# Reviewing a minibinder against a Lactobacillales NLP/P60 family protein

Target, an NLP/P60 family protein or one domain of it: MGTPYAWGGRTPDGFDCSGFTQHVYKQVTGRDIGGYTVPQENAGTQISVNEAQAGDLLFWGSKGGTYHVAISTGGSSFIHAPKPGDTVKNGDTQYFTPDFAVRM

Starting binder, a helical miniprotein of 93 residues: SRFRRLAARHVRRLRAFLERKAKSGKRARVFRRVLREFRRNADRLVELLVKESPKEAYKKMVEILLGKVKDELVKELVQIFLSGIIGELFANQ

The two are predicted to dock like this:
Amino acid sequence: MGTPYAWGGRTPDGFDCSGFTQHVYKQVTGRDIGGYTVPQENAGTQISVNEAQAGDLLFWGSKGGTYHVAISTGGSSFIHAPKPGDTVKNGDTQYFTPDFAVRM
Amino acid sequence: SRFRRLAARHVRRLRAFLERKAKSGKRARVFRRVLREFRRNADRLVELLVKESPKEAYKKMVEILLGKVKDELVKELVQIFLSGIIGELFANQ
């Protein structure tokens, strides 16, 4: 929490959205899920947002053309690196609704 | 140039995003205003991506598109979209 957004950021000094998810999965599981949102769409099985559980990925945009990715923390909650000027922080799917999820 | 063509593609993605949001939903009217600013400035937006750093291009695009927008959710959604496409564009350099 609190790590600043950074263009192309892939480390705790700064993350962009997919850099954050990539870093977390590498640290927790050793798995490299890919460096961008589109490769990360294929890291698991597509499910609906309503089925997402803590640890699943949440995507914004159409599959093949996603522009944002986050990690579910359970319920409607998620964590992400949202945009320049912000830090890694929580979000809520009721306010910022993903288009689909991926079961990891 | 190849980068200019890629930049133009990403600006077309921005147009498509705004057009989808402007068609329906609670905030369609606000997105139509953003889309209007986009249409007035489309060539300029491409030039920003070609000529500026990602940080400066983002900053200037936000001012152009959102400078008169008061709806904080619309501003955030557009900012997140811009962050995504600009990040992808410059990651492929």

The binder's helices 3 and 4 meet a patch of target loops (W7, Y36, P82, K83, P84, D86, F96) and the strand residues Y67 and H68. Nothing here comes from experiment: structures and binding effects alike are computational predictions.

Each round modifies the incumbent, the best design so far. Replacements are always in the binder, and the residues they contact are the target's.

## Round 1: Y58->M and G87->V

Y58, on helix 3, rests against W7 and P84, while G87, on helix 4, only grazes W7. The pair is predicted to be unfavorable for binding, and the incumbent stays. The variant has no reliable placement on the target. Methionine gives up a flat ring and valine adds bulk near W7; either could be responsible.

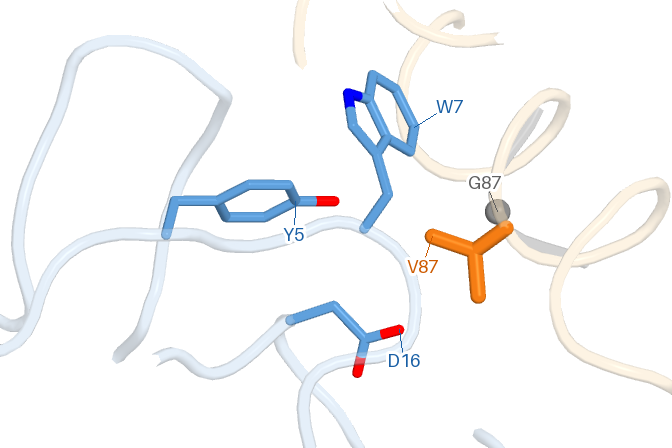
G87->V overlaid on the earlier pose near Y5, W7 and D16, with the old side chain gray, the new one orange and target residues blue. Only one of the repeated predictions is pictured each time, with dashes for its possible hydrogen bonds; the description keeps to bonds found in a majority of the models.

## Round 2: P54->A, E76->A and S83->F

P54, on helix 3, touches W7. On helix 4, E76 forms a salt bridge with K83, and S83 lies against W7 and P84. Predicted binding goes down, so none is kept. The pose becomes uncertain, perhaps because alanine removes the charge pairing or phenylalanine crowds the space beside W7.

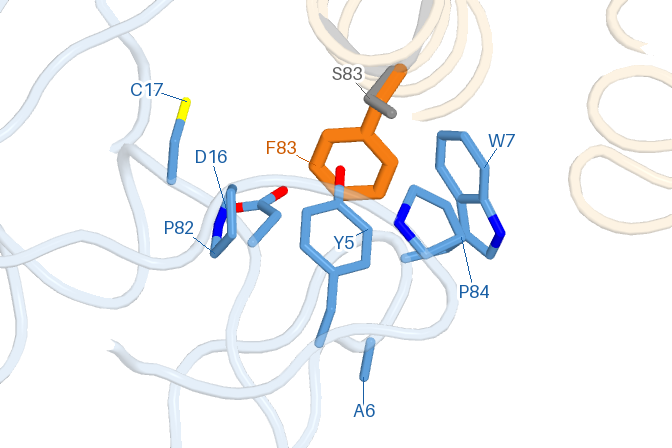
S83->F overlaid on the earlier pose, among Y5, W7, P82 and P84.

## Round 3: Q79->L and S83->A

Q79, on helix 4, leans on the target's K83, and the binder's S83 meets W7 and P84. My read on the prediction is a probable loss in affinity, leaving the incumbent in place. No dependable pose emerges. Both replacements strip out polar groups, which this surface may prefer.

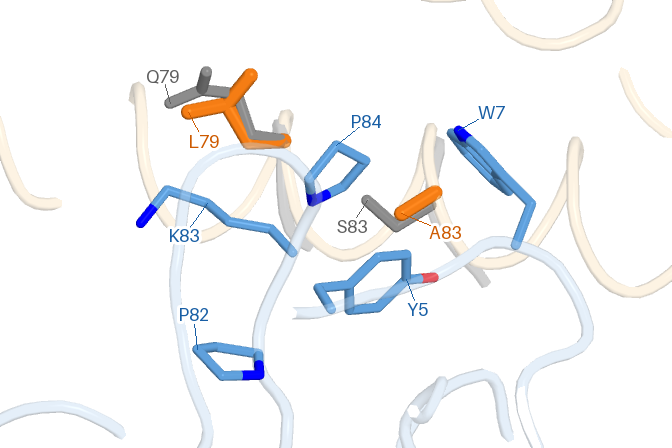
Q79->L and S83->A overlaid on the earlier pose, near W7, K83 and P84.

## Round 4: L77->E and F81->H

These helix 4 residues each meet an aromatic ring, L77 that of F96 and F81 that of Y67. There is reason to expect stronger binding, and this variant becomes the incumbent. E77 and H81 keep the same partners, and the binder's L73 now reaches Y95. That added contact may help, though neither replacement can be credited alone.

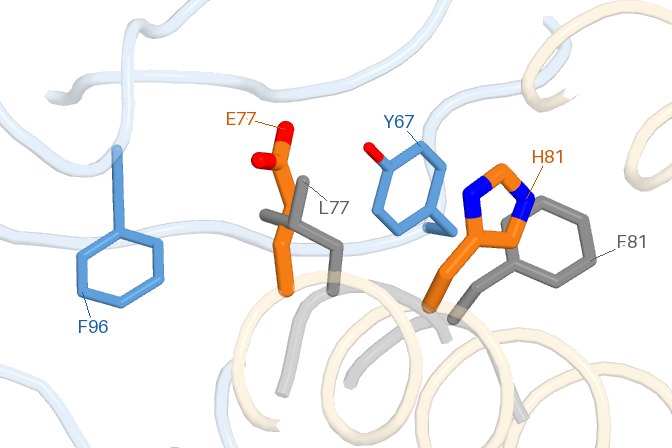
L77->E and F81->H beside Y67 and F96.

## Round 5: Y58->W and G87->N

Y58 covers W7 and P84, and G87 is at the fringe of W7. The pair is predicted to be roughly neutral for binding and is not adopted. W58 keeps tyrosine's partners, while N87 hydrogen-bonds to Y5 and touches W7 and D16. The binder's S83 loses a contact it had made with K83, possibly offsetting those gains.

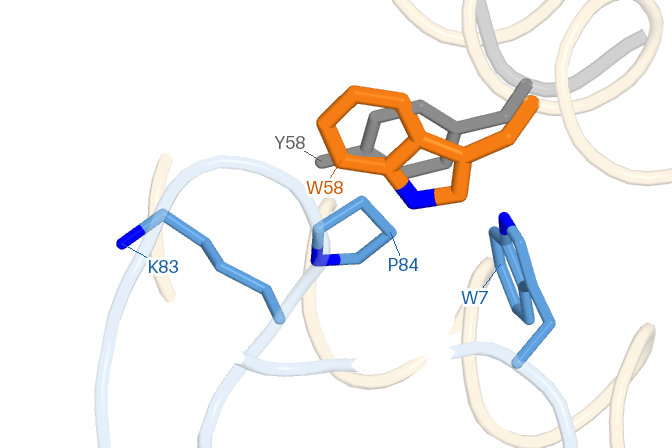
Y58->W beside W7, K83 and P84.

## Round 6: F17->L, E76->G and I86->V

F17, on helix 1, brushes Y67. E76 now pairs with both K83 and K89, and I86, on helix 4, contacts W7. Modelled binding falls sharply, and the incumbent holds. The variant cannot be placed with confidence. Glycine removes the salt bridges and tends to destabilize helices, making it a plausible cause, although the other side chains shrink too.

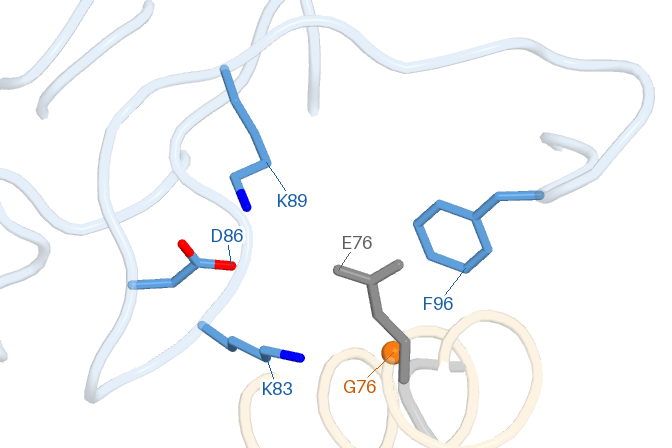
E76->G near K83, D86, K89 and F96.

## Round 7: K55->R and Y58->F

On helix 3, K55 skims W7, and Y58 sits against W7 and P84. I read the prediction as a likely drop in affinity, so both are set aside. These conservative replacements leave no trustworthy pose, which the contacts do not explain.

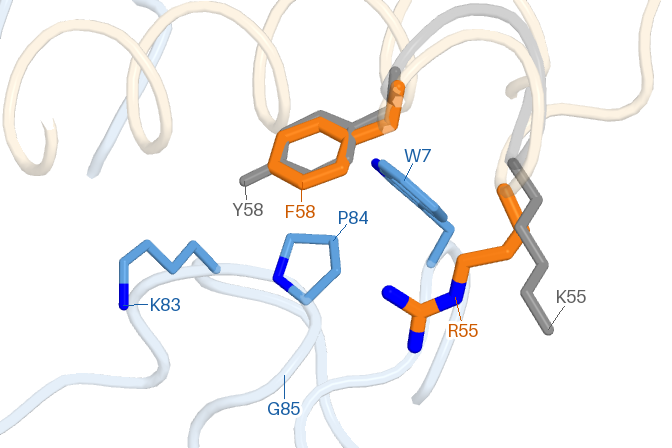
K55->R and Y58->F near W7, K83, P84 and G85.

## Round 8: L73->Y, E77->I and I80->W

Along helix 4, L73 meets Y95, E77 meets F96, and I80 nestles among H68, P82 and K83. Binding is expected to be weaker, and the incumbent remains. The complex is poorly defined. Tryptophan may be too large for the space isoleucine fills, but it is not tested alone.

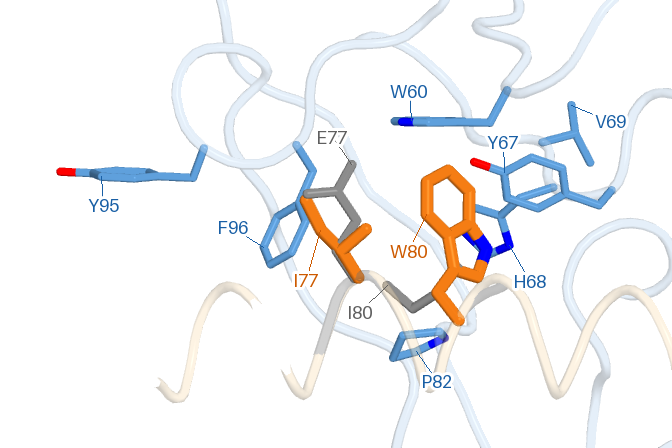
E77->I and I80->W overlaid on the earlier pose, near Y67, H68, P82 and F96.

## Round 9: Q79->E and S83->E

Q79 contacts the target's K83. The binder's S83 touches it too and makes a backbone hydrogen bond with W7. The pair is predicted to be strongly unfavorable for binding and is dropped. No convincing pose remains. A glutamate at 83 could be costly to bury beside W7, with the target's acidic D16 nearby.

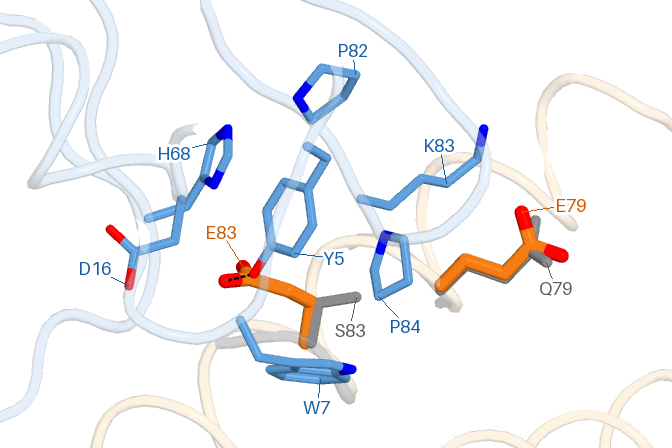
Q79->E and S83->E near W7, D16, K83 and P84.

## Round 10: E76->I and Q79->E

E76 bridges to K83 and K89 while lying near the like-charged D86, and Q79 flanks K83. Computed binding goes down, so the incumbent continues. The binder's placement is unresolved. An acid at 79 apparently cannot stand in for one at 76.

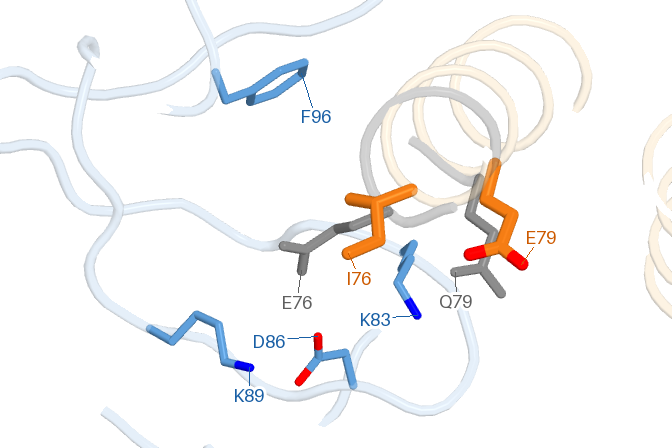
E76->I and Q79->E near K83, D86, K89 and F96.

## Round 11: Y58->F and S83->W

Y58 lies against W7 and P84, and S83 has its backbone hydrogen bond with W7. My reading is a probable large loss in predicted affinity; neither is retained. The model settles on no clear pose. Crowding at 83 would fit rounds 2 and 9, though Y58->F also features in the loss predicted in round 7.

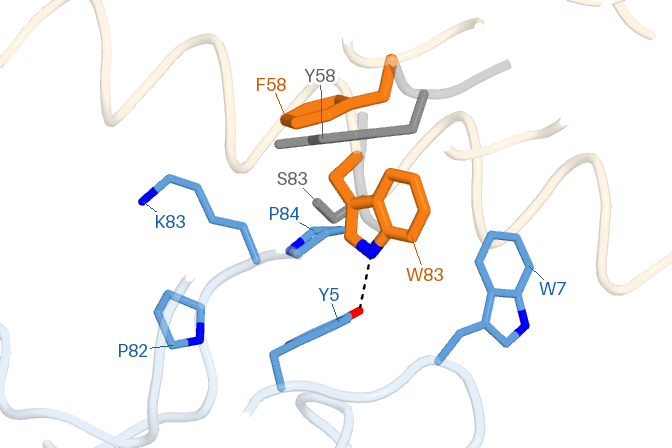
Y58->F and S83->W near Y5, W7, P82 and P84.

## Round 12: P54->L and H81->F

P54 contacts W7, and H81 contacts Y67. There is reason to expect much stronger binding, and the variant takes over as incumbent. L54 and the restored F81 keep those partners, perhaps offering better nonpolar cover.

The wider interface shifts too. The binder's R13 hydrogen-bonds to the G65 backbone, K55 settles against W7, and S83 trades K83 for P84, while I86 leaves W7 and A91 leaves Y36. The return to phenylalanine suggests that histidine was not essential in round 4.

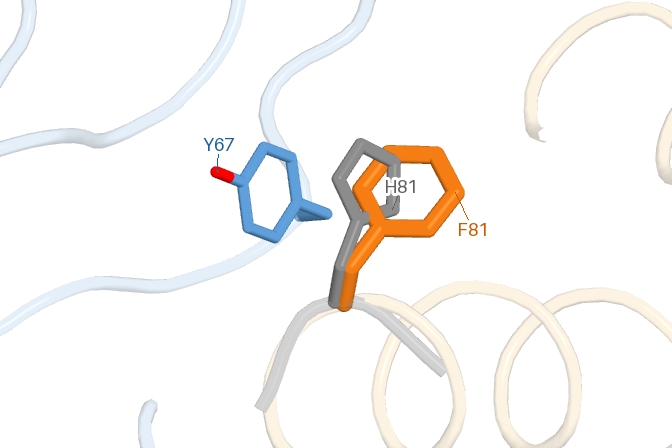
H81->F beside Y67.

## Round 13: Q79->E and F81->I

Q79 lies along K83, and F81 along Y67. The pair is predicted to be unfavorable for binding, so the incumbent stands. I81 still touches Y67, and A91 regains Y36. E79 forms a salt bridge with K83, but E76 loses its own, suggesting that the acids compete. Losing the ring at 81 may also matter.

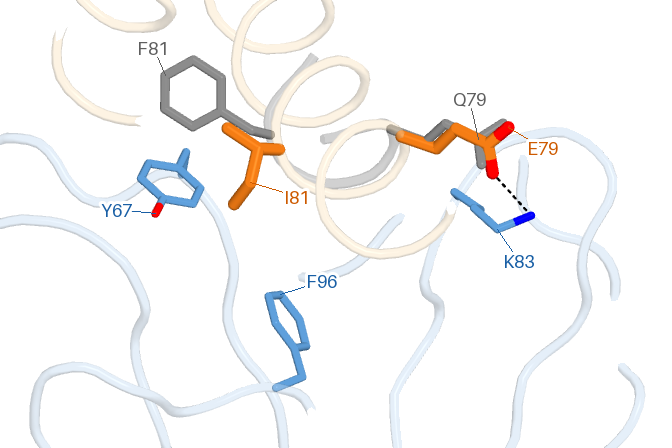
Q79->E and F81->I near Y67, K83 and F96.

## Round 14: F17->Y and S83->T

F17 makes only glancing contact with Y67. S83 touches W7 and P84, with a backbone hydrogen bond to W7. Predicted binding goes up, and both replacements carry forward. Y17 remains peripheral. T83 no longer shows the hydrogen bond but adds Y5 to its neighbors, and I86 returns to W7. Threonine's extra methyl plausibly fills a small gap while preserving a hydroxyl, although its effect is not isolated.

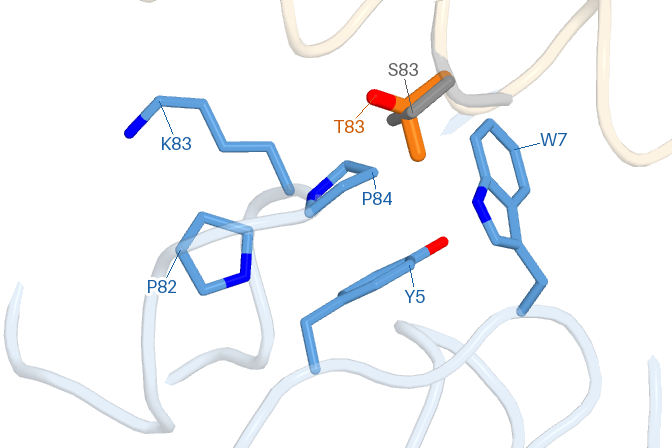
S83->T among Y5, W7, P82, K83 and P84.

## Round 15: V46->A, K55->E and A91->L

K55 rests on W7, whereas V46 on helix 2 and A91 on helix 4 have no consistent target partner. I read the prediction as a probable gain in affinity, and all three enter the incumbent. L91 reaches W7, E55 only grazes it, and A46 stays off the interface. Leucine against the indole ring is a reasonable explanation, but the contributions cannot be separated.

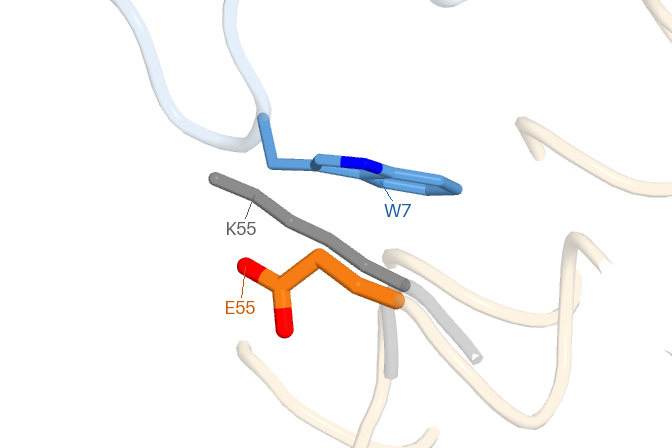
K55->E beside W7.

## Round 16: R13->D and F81->Y

R13, on helix 1, hydrogen-bonds to the backbone of G65, and F81 meets Y67. Weaker binding is expected, and the incumbent is unchanged. Y81 keeps its partner, but D13 makes no lasting contact. The short, acidic aspartate cannot donate arginine's hydrogen bond, which may explain the loss; tyrosine's added hydroxyl could also contribute.

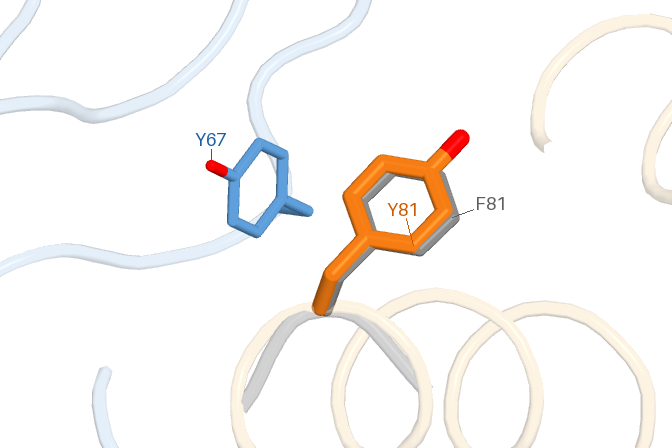
F81->Y beside Y67.

## The final design

The best design overall is the one from round 15: SRFRRLAARHVRRLRAYLERKAKSGKRARVFRRVLREFRRNADRLAELLVKESLEEAYKKMVEILLGKVKDELVKEEVQIFLTGIIGELFLNQ

It differs from the start by F17->Y, V46->A, P54->L, K55->E, L77->E, S83->T and A91->L. Its interface is modelled with confidence, and its predicted binding is far better than the starting design's.

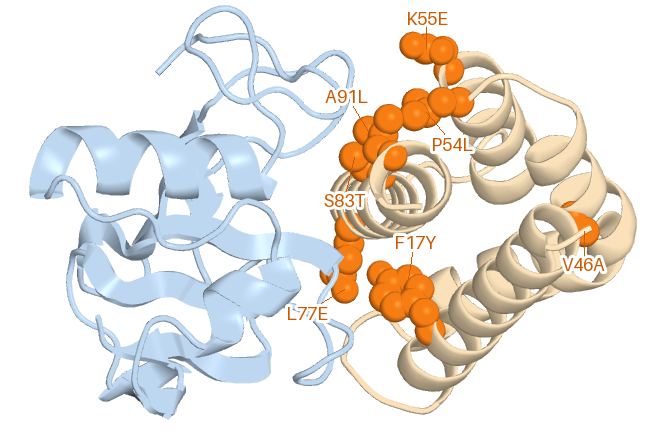
The final complex, with the target pale blue, the binder pale orange and side chains that differ from the start as orange spheres.

## What this target wants

The predictions favor surrounding the target's W7 with nonpolar surface, supplied by the binder's L54, Y58, I86 and L91. Position 58 suits tyrosine and appears to tolerate tryptophan. Position 83, against Y5, W7 and P84, seems to need a small side chain with a hydroxyl, with threonine in the best design.

Along helix 4, they favor isoleucine at 80 against H68, P82, K83 and F96, phenylalanine at 81 against Y67, leucine at 73 against Y95, and glutamate at 77 beside F96. The target's K83 and K89 are best met by glutamate at 76, with a neutral glutamine at 79. On helix 1, arginine at 13 supplies a hydrogen bond to the G65 backbone.

The predictions argue against removing the acid at 76, adding one at 13 or 79, putting tryptophan at 80, using methionine or phenylalanine at 58, or placing alanine or a bulky or charged residue at 83. Every replacement was made alongside others, so these preferences remain inferences about individual positions.